The binder covered a patch on the flagellar assembly factor FliW from Niallia where loops, short helical segments and strands met. Hydrophobic side chains formed the center of this surface, with lysines and acidic residues around it. The binder was an antibody Fv, and residues are numbered sequentially along each chain. Those marked heavy or light belong to the antibody, and all others to FliW.

Target sequence: MEIKTKFHGNVAIEKDKIIRFEQGLPGFEEEKEFYILPLEGGADLFVLQSVATPSLAFVMIDPFLYFKEYAVKIPEDVKELLNIQDTKEVVIFSLLTIKEELKSITANLQGPIVINDRLKRGKQVILVDSDYQTKHELFLFKEQKEGSK

Starting design: VH: DVQLQESGPSLVKPSQTLSLTCSVTGDDWIIVPWSWIRKFPGNRLEYMGFVSYRGGTAYNPSLKSRISITRDTSKNQYYLDLNSVTTEDTATYYCANGARGYWGQGTLVTVSA VL: DIVLTQSPATLSVTPGNSVSLSCRASQSISKYLHWYQQKSHESPRLLIKYASTLQSGIPSRFSGSGSGTDFTLSINSVETEDFGMYFCQQVYSGHWTFGGGTKLEIK

Here is the predicted structure of the unmutated complex.
């Protein structure tokens, strides 16, 4: 199966790796299917690409590499919606907001993308009882050789 | 309720690879990275590194050339490989849940000829 | 690397008395310091996180204070079960480090 993408041109994808977002994402509730692609040239960056909408994609990271005290409690309604049987099935990403040509990068730790990797079902989850914010500063290219300067 | 259990050899010869397994049972529904920490004779603790749920790793710079931490999510197991060991690597090895403070019971590994 | 220096190395105390254990960081780590207890043949046990937050299930006779470079673990009215090793850990940078420990022993 081939799709058009925002950052990778035309990409051959595997249907069994398409992730179903039954509720879409906030602001994009009609987008039900996404695919994860690595973003080359970036420091462990990923792209959550809409299958249906080539121009719709979100850059994200593994938050645990950068925010080592980060902890995500899986809410009961999320366990039911995603049919999660235990935490080994779970994959978590944080969406990035990138401004000023990579000079300002923030991670949304309050609203992680939570995926049941076994069933390929996902949701953006809001951590209502946490001190996490939607804009945590991230210095991806400050001490790394790849990427910006 | 989460339990961590280390397993592997108790005796390893110098220059060989020390390989340990952390088996995780139970679930408190909190996602954290998994760490390896060791305690030397004389009660010094050393953080060795971790692996995230996505499989990303970060290692103690002093070990970077010879350490590997990996995972098998289907088995809920996490692995430590330490290459080219010497007698200075004799220690009790722990796996731990980073921010939650859960620790395994520890396994003593002696490096001796 | 951020070096954590714990003092004293050994502290002898009669049960019922109060003690303070010191941890000094080689650079400011704000409040990003944890305290652990480790008894013989046991795994470390988290006591205090972020300098002053008592971990659930830990007796209130334990308390932590400090920020920046100077941190203190206090034990009011030491009990016989409190004897053992105490470690501080910084969680400020990606390479976490531990202090050398303080042994709390019966006088």

All structures and binding outcomes described here were predicted by modeling the complex, and none was measured.

At the start, the first heavy-chain loop, CDR-H1, formed backbone hydrogen bonds with target Val72 and Ile74. CDR-H2 lay near target Asp62 and Phe64, while the light chain met target Lys68 and Glu69. Each trial was compared with its parent, the best design up to that point.

## Trial 1: Heavy position 54

Engineered into the starting design, heavy Arg54→Lys was predicted to probably loosen binding. The CDR-H2 arginine had rested against target Phe46, Asp62, Val91 and Phe93, whereas lysine only grazed Val91. Both are positive, so the broad, flat guanidinium group may have mattered more than charge alone. Arginine was kept.

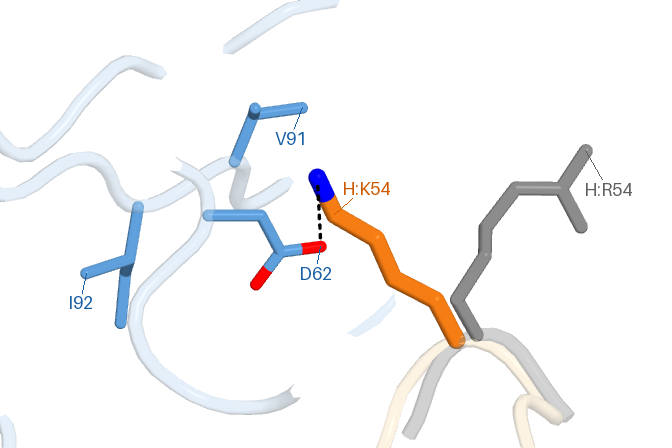
Heavy Arg54→Lys near target Asp62, Val91 and Ile92, with the old side chain in gray, the new one in orange and target residues in blue. Here and below, any dashes link polar atoms that lie close in one sampled model; a bond that most other predictions lack is treated as absent in the text.

## Trial 2: Heavy positions 52 and 53

The computed effect of heavy Ser52→Arg/Tyr53→Phe on binding was strongly negative. In the parent's CDR-H2, the serine had hydrogen-bonded to target Asp62 and the tyrosine had leaned on Thr87. The variant could not be placed reliably on FliW. Arginine may have been too bulky for the serine's space, but this trial could not separate the mutations. Neither was retained.

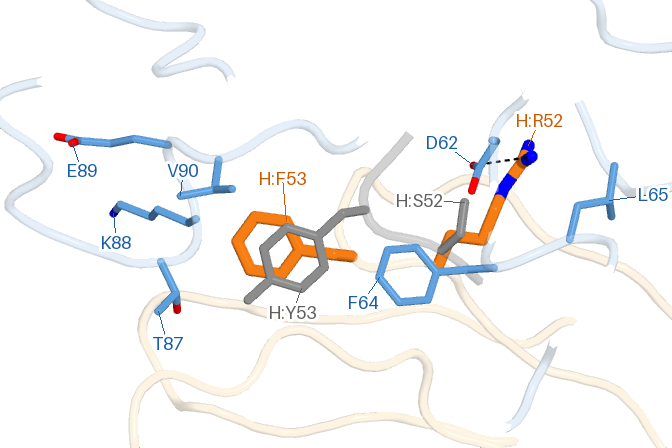
Heavy Ser52→Arg/Tyr53→Phe with target Asp62, Phe64, Leu65 and Thr87.

## Trial 3: Heavy position 31

For heavy Ile31→Asn, the prediction was greatly weakened binding. This CDR-H1 isoleucine had nestled among target Phe64, Ile74, Thr87, Val90 and Ile92 while its backbone paired with Val72. With asparagine, no trustworthy arrangement of the complex emerged. Burying a polar amide in so oily a pocket was presumably costly, and isoleucine stayed.

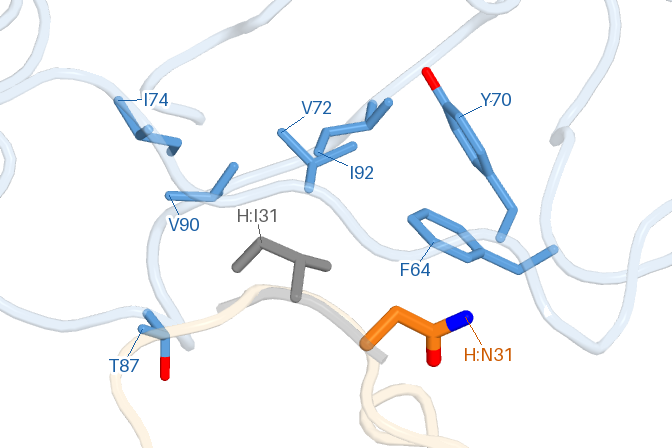
Heavy Ile31→Asn among target Phe64, Val72, Ile74, Val90 and Ile92.

## Trial 4: Heavy position 53 and light position 94

The pair heavy Tyr53→Phe/light Gly94→Asp had a favorable predicted effect on binding. Tyrosine had contacted only target Thr87, but phenylalanine, lacking the hydroxyl, also reached Lys88, Val90 and Val91. In CDR-L3, aspartate preserved glycine's backbone hydrogen bond to target Lys68 and added a negative charge near that lysine, although no salt bridge appeared. Either mutation could have supplied the gain, and both entered the new parent.

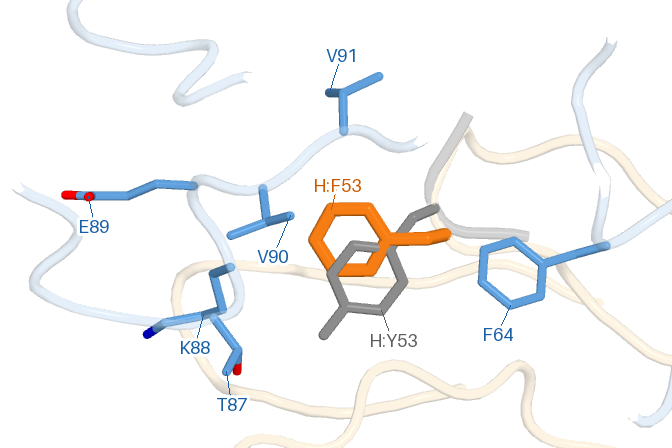
Heavy Tyr53→Phe beside target Thr87, Lys88, Val90 and Val91.

## Trial 5: Heavy position 53

Heavy Phe53→Gln was modeled next, and it appeared to enhance binding greatly. Glutamine gave up the ring's packing against target Thr87, Lys88 and Val90, kept Val91 and added Phe64. Nearby, heavy Ser52 gained contact with target Phe64, and heavy Arg54 lost its contact with target Asp62. A flexible polar side chain may have suited this spot better than a ring, though the contacts did not explain the size of the gain. Glutamine was carried forward.

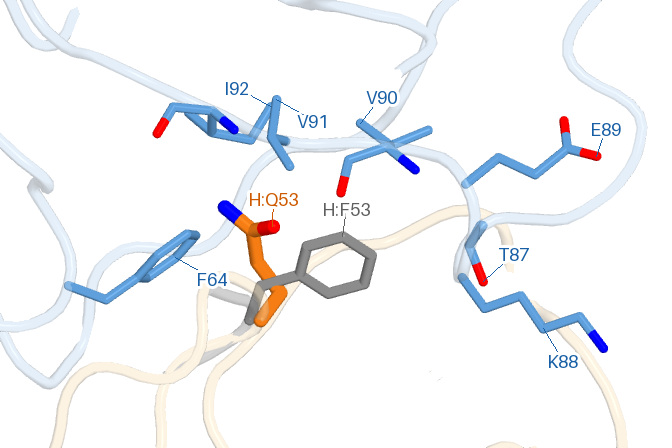
Heavy Phe53→Gln with target Phe64, Thr87, Val90 and Val91.

## Trial 6: Light position 34

As a variant of the parent, light His34→Asn was a far weaker predicted binder. The CDR-L1 histidine had hydrogen-bonded to target Glu69 in the parent, while asparagine made no consistent contact. Asparagine can also donate hydrogen bonds, so its shorter reach was the likely problem. Histidine was retained.

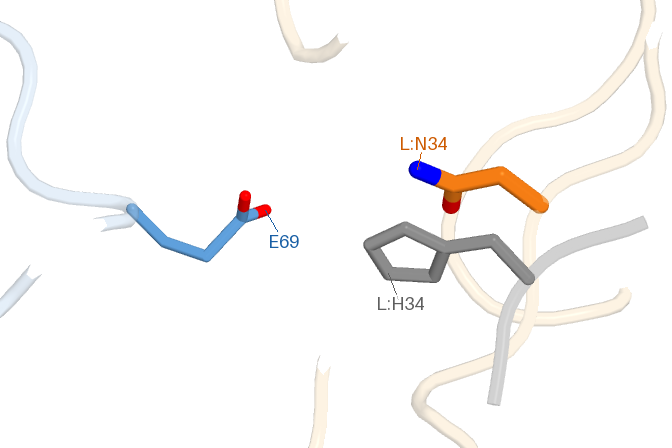
Light His34→Asn and target Glu69.

## Trial 7: Heavy position 53

Introduced into the parent, heavy Gln53→Thr roughly preserved predicted binding. Glutamine had lain against target Phe64 and Val91, and threonine merely brushed these residues, Val90 and Ile92. This tolerance suggested that close packing here mattered less than having a modest polar side chain in place of a ring. The parent kept glutamine.

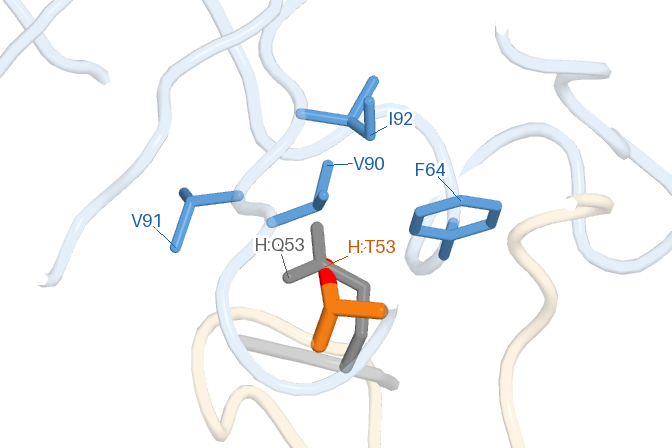
Heavy Gln53→Thr near target Phe64, Val90, Val91 and Ile92.

## Trial 8: Heavy position 32

The effect of heavy Val32→Ala on modeled binding was sharply negative. Both side chains touched target Ala71, so the contacts offered no clear explanation. Branched valine favors an extended backbone and may have helped hold CDR-H1 in shape for pairing with FliW. Valine remained.

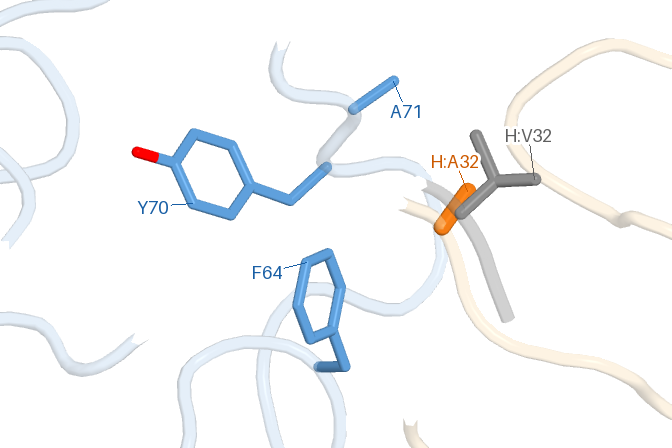
Heavy Val32→Ala beside target Phe64, Tyr70 and Ala71.

## Trial 9: Heavy position 33

For heavy Pro33→Ile, predicted binding improved relative to the parent. Isoleucine kept proline's contact with target Phe64 and extended to Lys68, although heavy Ser52 lost its own contact with target Phe64. The larger hydrophobic side chain plausibly let CDR-H1 fill more of the space between the aromatic ring and the lysine's hydrocarbon stem. This variant became the parent.

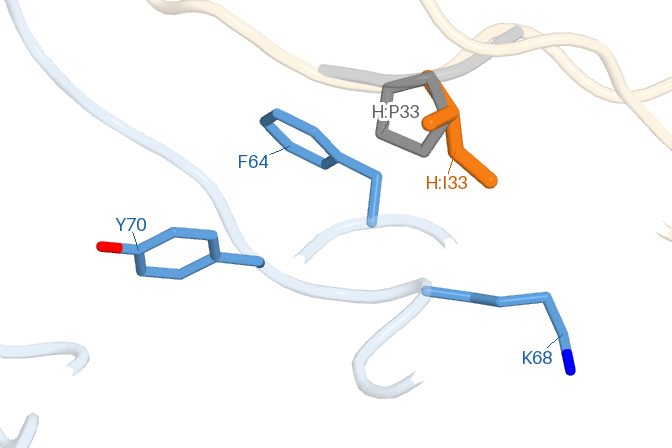
Heavy Pro33→Ile with target Phe64, Lys68 and Tyr70.

## Trial 10: Light position 91

Light Val91→Lys had a highly unfavorable computed effect on binding. Like the CDR-L3 valine, lysine lay against target Glu69, and it added a salt bridge. However, the hydrogen bond from light His34 to that glutamate disappeared. Fitting a long, charged side chain into an already occupied site may have cost more than the ion pair returned. The mutation was dropped.

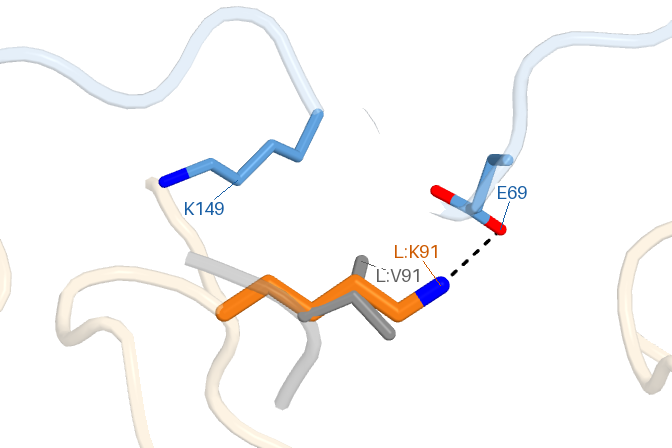
Light Val91→Lys with target Glu69 and Lys149.

## Trial 11: Heavy position 27

When heavy Asp27→Glu was modeled, it appeared to impair binding. The longer CDR-H1 acid still touched and hydrogen-bonded to target Thr87 and remained near the like-charged Asp86, but it lost aspartate's bond to the Thr87 backbone. Among other shifts, heavy Gln53 moved its hydrogen bond from the backbone of target Thr87 to that of Ile92, and heavy Phe50 parted from target Phe64. The extra methylene seemed to disturb a closely spaced network, and aspartate stayed.

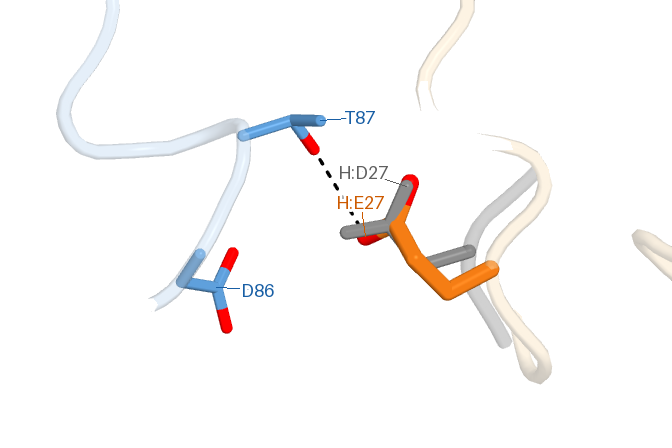
Heavy Asp27→Glu beside target Asp86 and Thr87.

## Trial 12: Heavy positions 30 and 32

The variant heavy Ile30→Asp/Val32→Met was predicted to be a much weaker binder than the parent. Isoleucine had spanned target Ala71 and Lys73, whereas aspartate touched only Lys73, without a salt bridge. Methionine kept valine's contact with target Ala71. Elsewhere, light Lys49 gained a salt bridge to target Glu69, but heavy Asp27 lost packing and a hydrogen bond with target Thr87. CDR-H1 may have shifted, though neither mutation could be blamed alone. Both were discarded.

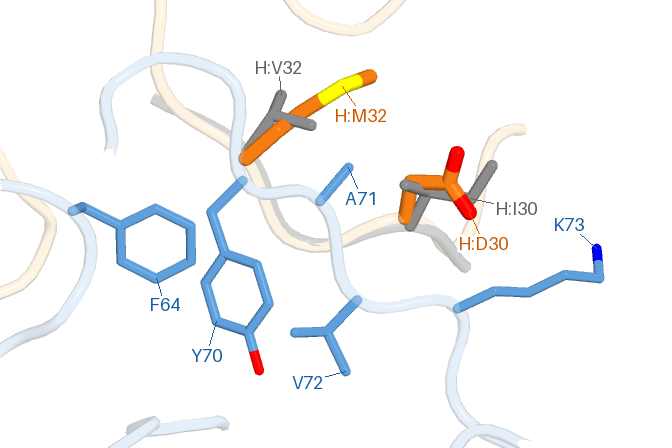
Heavy Ile30→Asp/Val32→Met along target Tyr70, Ala71, Val72 and Lys73.

## Trial 13: Heavy position 50

Built into the parent, heavy Phe50→Ile left predicted binding about the same. The CDR-H2 ring had pressed against target Phe64, Leu65 and Lys68, which isoleucine only skimmed. Heavy Gln53 lost its bond to the target Thr87 backbone, while heavy Ser52 gained contact with target Leu65, perhaps in compensation. The ring seemed dispensable, but the parent was unchanged.

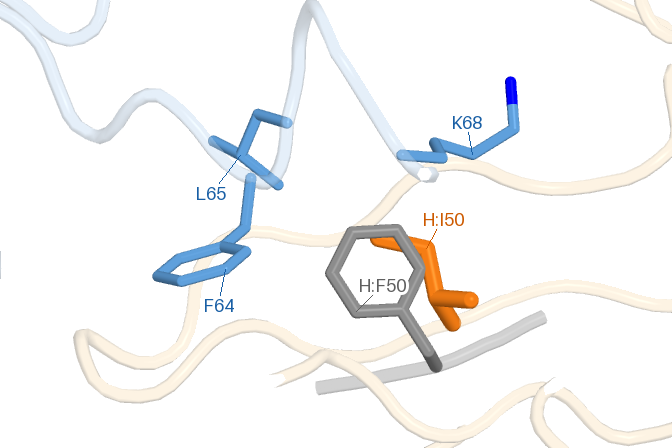
Heavy Phe50→Ile near target Phe64, Leu65 and Lys68.

## Trial 14: Light position 91

The predicted effect of light Val91→Arg on binding was negative. Arginine kept valine's contact with target Glu69 and added a salt bridge, while heavy Asn76 lost contact with target Lys88. This time light His34 kept its hydrogen bond, so losing that bond could not explain both results at this position. A shared penalty for length and buried charge was more plausible. Valine was kept.

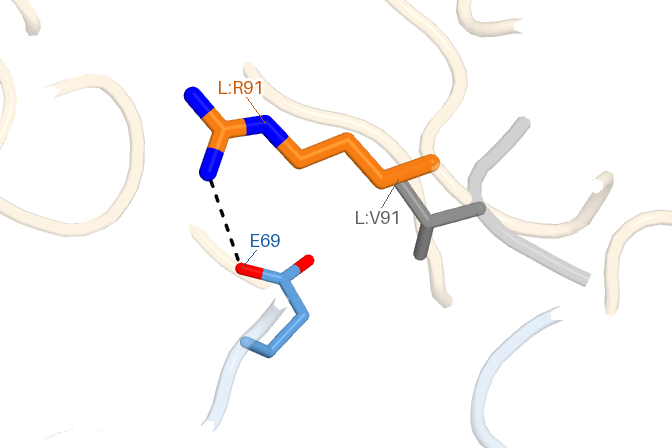
Light Val91→Arg and target Glu69.

## The resulting design

The best design was the one from trial 9, which differed from the start by heavy Pro33→Ile/heavy Tyr53→Gln/light Gly94→Asp. Its interface was modeled with confidence, and it was predicted to bind far better than the starting antibody.

Final design: VH: DVQLQESGPSLVKPSQTLSLTCSVTGDDWIIVIWSWIRKFPGNRLEYMGFVSQRGGTAYNPSLKSRISITRDTSKNQYYLDLNSVTTEDTATYYCANGARGYWGQGTLVTVSA VL: DIVLTQSPATLSVTPGNSVSLSCRASQSISKYLHWYQQKSHESPRLLIKYASTLQSGIPSRFSGSGSGTDFTLSINSVETEDFGMYFCQQVYSDHWTFGGGTKLEIK

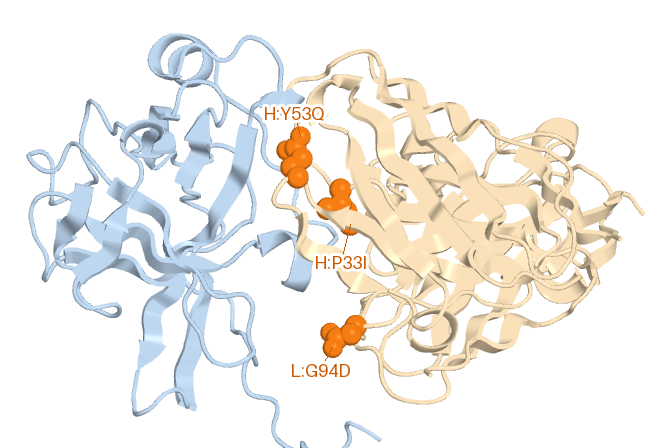
The final complex, with FliW in pale blue, the antibody in pale orange and side chains that differ from the start as orange spheres.

## What FliW favored in a binder

The predictions favored a hydrophobic CDR-H1 paired with the target backbone through heavy Trp29 and Ile31. Heavy Ile31 filled the pocket beside target Phe64, and branched nonpolar side chains suited heavy positions 32 and 33. The short acid at heavy position 27 was preferred for hydrogen bonding to target Thr87.

In CDR-H2, the models favored glutamine or threonine over a ring at heavy position 53, probably preferred arginine at 54, and accepted phenylalanine or isoleucine at 50. Around target Glu69, they favored hydrogen bonding from light His34 and a compact light Val91. Light Asp94 was compatible with target Lys68, although its own contribution was never isolated.

The changes to avoid, by these predictions, were a polar residue at heavy position 31, shorter side chains at heavy 32 or light 34, and possibly a bulky one at heavy 52. Long basic residues at light position 91 were also disfavored, even though they formed a salt bridge with the target.